# A nanobody against a pyridoxamine 5'-phosphate oxidase domain protein

A tyrosine on one of the target's β-strands lies among isoleucine, leucine and methionine side chains, where all three binding loops (CDRs) of the starting nanobody meet it. The target is a pyridoxamine 5'-phosphate oxidase N-terminal domain-containing protein from Bacteroidia, and the sequence may represent only one domain. Nothing here is measured: the structures and all effects on binding are computed.

Target sequence: MATEGGGQPHASLIAITPVSEFRQIFFATYRNTRKFTNLINNGRVAVLIQGEDTELSHEPSGYALTAYGNAQEVGKTDYEEILKAHVHRNPDLANSLQSADLAVFLIKIETYQMVRGFDDVTWWPMGDSGL

Starting nanobody: QVQLVESGGGSVQAGGSLRLSCAASGYTFSIVFLGWFRQAPGKEREGVAALLRLNGATYYADSVKGRFTVSLDNAKNTVYLQMNSLKPEDTALYYCAAIAIDFSSRPGPKIHVYWGQGTQVTVSA

Predicted structure:
Amino acid sequence: MATEGGGQPHASLIAITPVSEFRQIFFATYRNTRKFTNLINNGRVAVLIQGEDTELSHEPSGYALTAYGNAQEVGKTDYEEILKAHVHRNPDLANSLQSADLAVFLIKIETYQMVRGFDDVTWWPMGDSGL
Amino acid sequence: QVQLVESGGGSVQAGGSLRLSCAASGYTFSIVFLGWFRQAPGKEREGVAALLRLNGATYYADSVKGRFTVSLDNAKNTVYLQMNSLKPEDTALYYCAAIAIDFSSRPGPKIHVYWGQGTQVTVSA
Repeated sequence: MATEGGGQPHASLIAITPVSEFRQIFFATYRNTRKFTNLINNGRVAVLIQGEDTELSHEPSGYALTAYGNAQEVGKTDYEEILKAHVHRNPDLANSLQSADLAVFLIKIETYQMVRGFDDVTWWPMGDSGL
Repeated sequence: QVQLVESGGGSVQAGGSLRLSCAASGYTFSIVFLGWFRQAPGKEREGVAALLRLNGATYYADSVKGRFTVSLDNAKNTVYLQMNSLKPEDTALYYCAAIAIDFSSRPGPKIHVYWGQGTQVTVSA
């Protein structure tokens, strides 16, 4: 996930959980991180989702989607079921679930872009990040 | 699994029209893009048209812009390609494709590309 603070971009790895048919993305972060400080001051984000397609073809690694959107902090009690599902996939968070230091965010997605594909799978426009 | 079933291919003369259909079934709510690719003999597969499911935004190859229209019927989970003013250069095997995100995958989310079997379009001079 890319965030911005004082004109400085910052990239970090996040675990994500989809919400509302991929219209929204849920994630958690600690309050004492650069990404949290950036997000409180500017919710504009880009999230790179990378993976391999192995089920119908032997495509090499290189498929990626970028989700562009706006992140907002949300209440843990308002998203309890999603948070439990998120922690189930990311068990390292289980000890922090009750901690006030763990903040949860919802990204409202504005668009998805195919950032890179193998030569025969490219979706365009691969538009500018200023969508 | 997402399953894609294509129809509407055939032979036409230059300047003619065809409408391709692709019905998507299975785990369709994870699909972020629906689109059409084509492959001519001895050429690489190229993207033709795509639709972003989130907001209905459409994308076209420069070679088909203004002649082809992609649309989605959400109620039927069916994507269409209306092909007008067809040229001999449009002769290819046309594939329906779906790009989905699988959040059940470990260690993280995975992109899946699903392909139809393809439908032949032949445009005679």

Residues are numbered sequentially along each chain, not by an antibody scheme. Each design makes one change to the best design so far and is compared with it.

## CDR3 and the target's strands

The first design changes the binder's Ile101 to Tyr, and predicted binding holds about steady. The isoleucine rests against the target's Ile49, Leu65 and Tyr112. The tyrosine keeps Ile49, trades Leu65 for Pro18 and Phe22, and hydrogen-bonds to Tyr112. The gains and losses may simply cancel, and Ile101 stays.

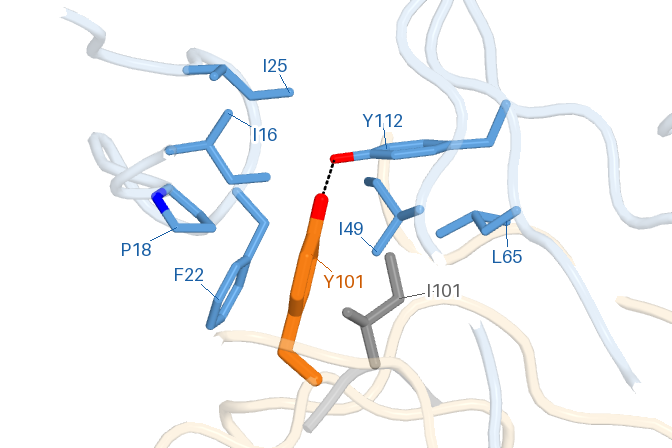
Ile101 to Tyr, with the old side chain in gray, the new one in orange, and target residues including Pro18, Phe22, Ile49, Leu65 and Tyr112 in blue. The close-ups each come from a single predicted structure, whose polar contacts are dashed; the text follows the consensus of the predictions, so the two can differ.

With its own His112 changed to Tyr, the binder is predicted to bind less strongly. The histidine has no consistent target contact, and the tyrosine design cannot be placed with confidence. The cause of the decline is therefore uncertain, and the change is dropped.

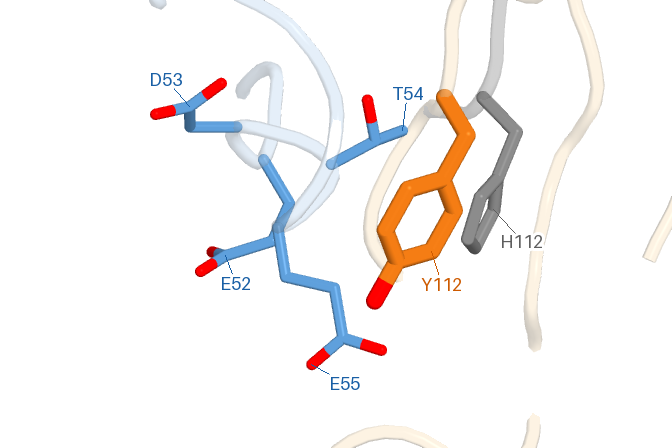
The binder's His112 to Tyr, with target residues Glu52, Asp53, Thr54 and Glu55.

Val113 to Ile yields a binder that is expected to grip the target more firmly. Valine touches the target's Tyr63, while isoleucine, one carbon larger, reaches Met114 as well. The binder's Ile111 also gains contact with that methionine. Fuller packing of this hydrophobic patch probably explains the gain, and Ile113 is carried forward.

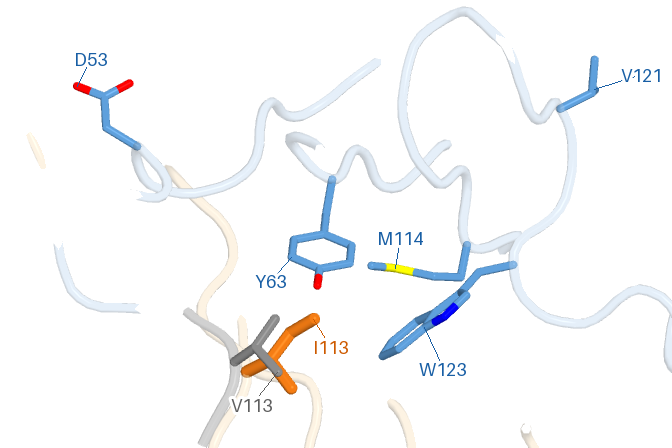
Val113 to Ile, with target residues including Tyr63, Met114 and Trp123.

## The loops around the strands

For Tyr59 to Phe in CDR2, the model estimates little difference in binding. In the best design so far, the tyrosine only grazes the target's Thr111, whereas phenylalanine lies against Trp124 and Pro125. Meanwhile the binder's Ile111 loses the target's Met114. The hydroxyl appears dispensable, but removing it brings no advantage, so Tyr59 remains.

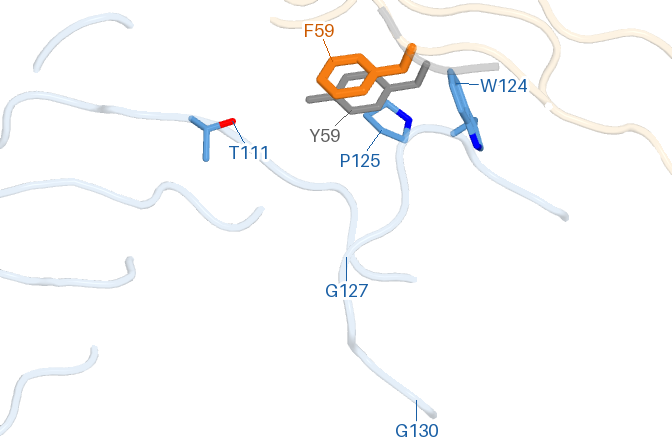
Tyr59 to Phe, with target residues including Thr111, Trp124 and Pro125.

When it comes to Phe103 to Tyr in CDR3, predicted binding gets better. Phenylalanine contacts the target's Ile16 and Pro18, and its backbone hydrogen-bonds to Arg89. Tyrosine keeps the first two contacts, adds Phe22, and packs against Arg89 in place of that bond. Elsewhere, the binder's Arg53 gains a salt bridge with the target's Glu21, although a few contacts lapse, including that of binder Ile113 with Met114. The longer, more polar side chain may suit this border between hydrophobic and charged surface, and Tyr103 is kept.

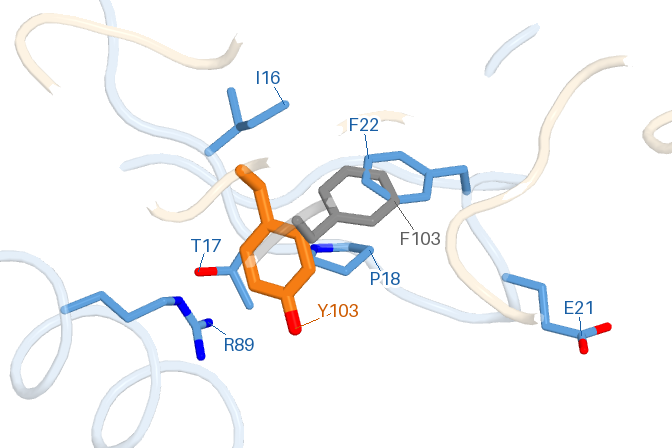
Phe103 to Tyr, with target residues including Ile16, Pro18, Phe22 and Arg89.

## The middle of CDR3

The verdict on Lys110 to Arg is that modelled binding stays much the same. The lysine only brushes the target's Ile49 and Gln50, and arginine adds an equally faint touch on Gly51. Both are long and positively charged, which probably makes them interchangeable at so loose a contact. Lys110 is retained.

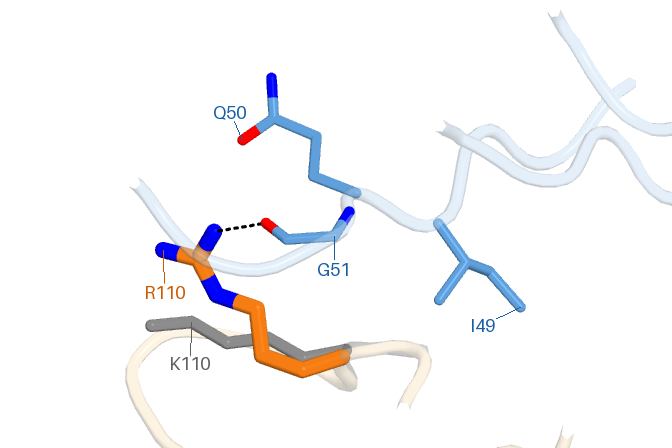
Lys110 to Arg, with target residues Ile49, Gln50 and Gly51.

Bearing the change of Pro109 to Ile, the binder has weaker predicted binding. Both residues sit against the target's Ile16 and Ile49, so the local contacts do not explain the result. Further away, alongside some gains, the salt bridge to Glu21 disappears and the binder's Tyr103 loses the target's Phe22. Proline restricts the backbone and may hold CDR3 in a useful shape. It stays in place.

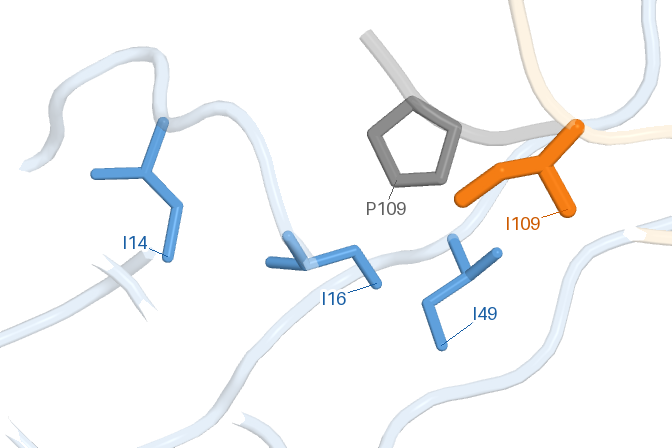
The binder's Pro109 to Ile, with target residues Ile14, Ile16 and Ile49.

Arg106 to Pro gives a binder computed to hold the target less firmly. Arginine hydrogen-bonds to the backbone of the target's Arg89, whereas proline has no donor and scarcely reaches that residue. The lost bond is a likely cause, perhaps together with a new constraint on the loop, and the change is discarded.

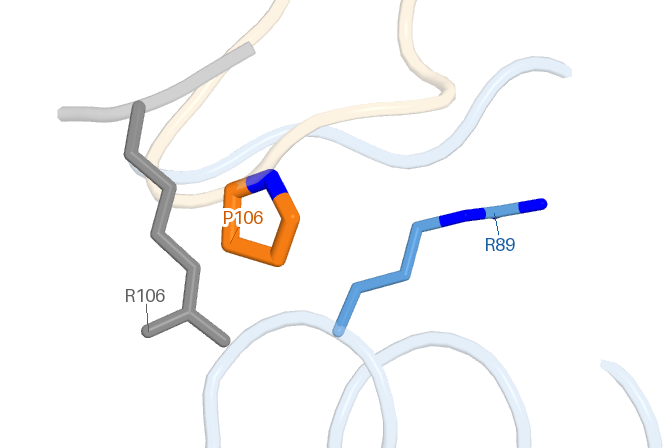
Arg106 to Pro beside the target's Arg89, with the old binder laid onto the new pose.

The model estimates that changing the binder's Ile111 to Val leaves binding about level. Isoleucine covers the target's Ile49 to Gly51, Tyr63 to Leu65, and Met114, and forms a backbone-to-backbone hydrogen bond with Gln50. Valine gives up Gly51, Ala64 and Met114 but adds backbone hydrogen bonds to Glu52 and Tyr63. These may offset the reduced packing, and Ile111 remains.

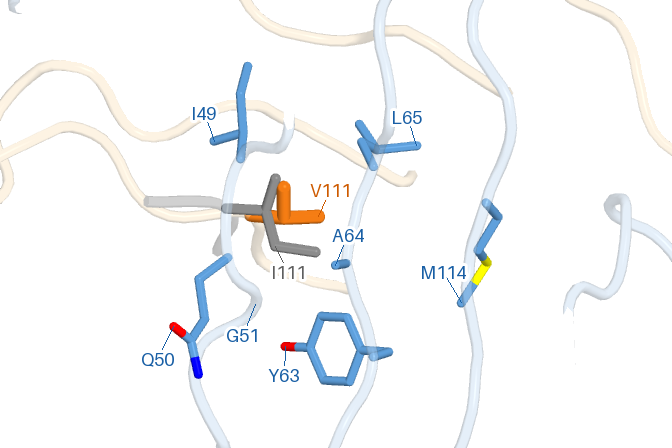
Ile111 to Val, with target residues including Ile49, Gln50, Tyr63, Leu65 and Met114.

## CDR2, CDR1 and the surface around the target's Phe22

As for Arg53 to His in CDR2, predicted binding gets worse. Arginine forms the salt bridge with the target's Glu21, while the shorter, mostly neutral histidine merely skims Arg23. Reach and positive charge both seem useful opposite this acidic residue, so Arg53 stays.

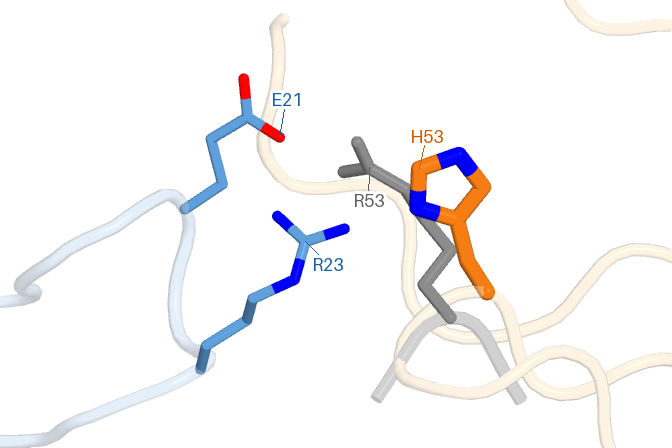
Arg53 to His, with target residues Glu21 and Arg23.

The result for Leu54 to Val is that computed binding deteriorates. Both residues contact the target's Arg23 and Ile109 and make a backbone hydrogen bond to Arg23, but valine meets the target's Tyr112 instead of Thr111. Other contacts shift too, and the binder's Val32 loses the target's Leu65. The shorter, β-branched side chain may seat the loop less well, though the contacts give no single cause. Leu54 is retained.

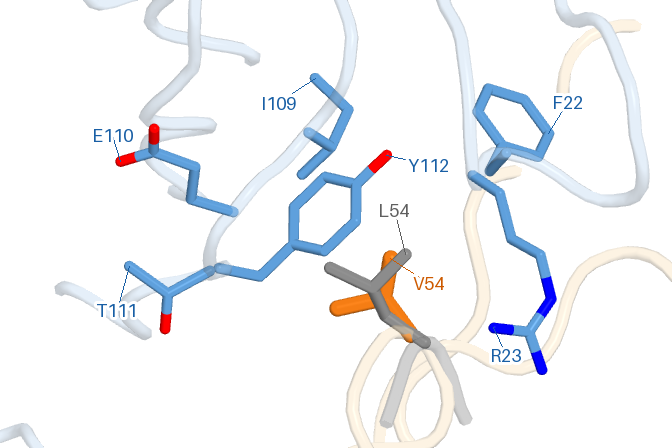
Leu54 to Val, with target residues including Arg23, Ile109, Thr111 and Tyr112.

With Ser30 changed to Gly in CDR1, the binder is expected to bind about as strongly as before. Either residue makes only glancing contact with the target's Phe22, which suggests that the serine side chain contributes little. The change is not adopted.

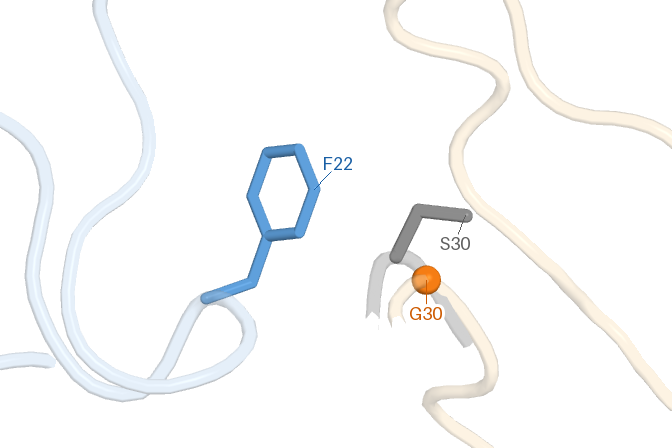
Ser30 to Gly, with the target's Phe22.

Leu52 to Asp in CDR2 produces a binder predicted to grip far less firmly. Leucine leans on the target's Tyr112, whereas aspartate finds no lasting partner, and the binder's Val32 again loses Leu65. The large penalty plausibly comes from removing hydrophobic packing and placing an unpaired charge beside a nonpolar surface. Leu52 stays.

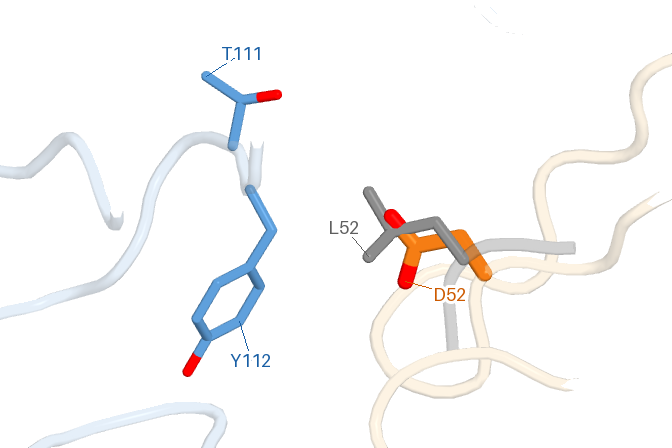
Leu52 to Asp, with target residues Thr111 and Tyr112.

By the model's estimate, Phe29 to Tyr in CDR1 strengthens binding. Phenylalanine contacts only the target's Glu21. Tyrosine also reaches Pro18 and hydrogen-bonds to the backbone of Ser20 and Glu21. Its hydroxyl probably fastens the ring to this target loop, and Tyr29 is carried forward.

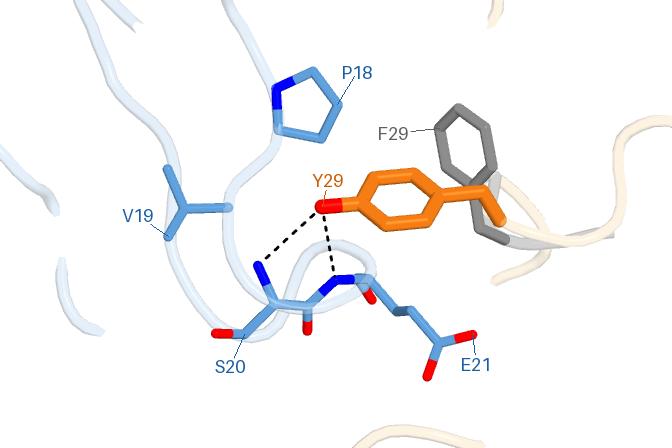
Phe29 to Tyr, with target residues Pro18, Val19, Ser20 and Glu21.

When it comes to changing Tyr103 back to Phe in CDR3, predicted binding gets far worse. Phenylalanine keeps the target's Pro18 and Phe22, loses Ile16, and returns from packing against Arg89 to a backbone hydrogen bond with it. The salt bridge from the binder's Arg53 to Glu21, which arrives with Tyr103, also leaves with it. The hydroxyl has no hydrogen bond to the target in the best design so far, so its benefit may lie in how the whole binder settles. Tyr103 is kept.

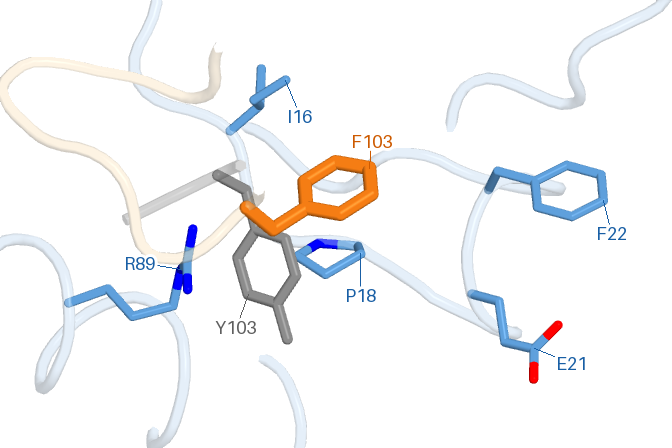
Tyr103 to Phe, with target residues Ile16, Pro18, Glu21, Phe22 and Arg89.

## The interface as a whole

The best design overall combines Val113 to Ile, Phe103 to Tyr and Phe29 to Tyr. It is predicted to bind far better than the starting nanobody, and its interface is modelled with moderate confidence.

Final nanobody: QVQLVESGGGSVQAGGSLRLSCAASGYTYSIVFLGWFRQAPGKEREGVAALLRLNGATYYADSVKGRFTVSLDNAKNTVYLQMNSLKPEDTALYYCAAIAIDYSSRPGPKIHIYWGQGTQVTVSA

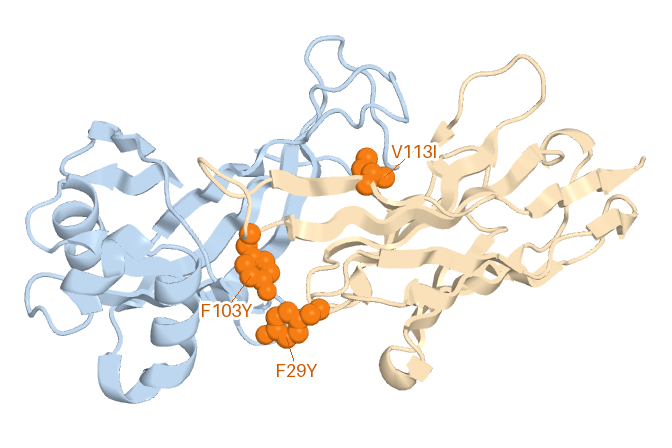
The whole final complex, with the target in pale blue, the binder in pale orange, and the side chains that differ from the start as orange spheres.

The predictions favor a hydrophobic core over the target's Ile49, Tyr63, Leu65, Tyr112 and Met114. The binder supplies it through Val32, Phe33, Leu52, Ile99, Ile101, Ile111 and Ile113. Isoleucine is preferred to valine at position 113, while position 111 tolerates valine and position 101 tolerates tyrosine.

Around that core, they favor tyrosines at binder positions 29 and 103, facing the target's stretch from Ile16 to Phe22, with Arg53 opposite Glu21 and Arg106 reaching the backbone of Arg89. Binder positions 30, 59 and 110 accept the modest changes tried. The changes to avoid in the binder are, above all, aspartate at 52 and loss of the hydroxyl at 103, followed by histidine at 53, valine at 54, proline at 106, isoleucine at 109 and, less certainly, tyrosine at 112.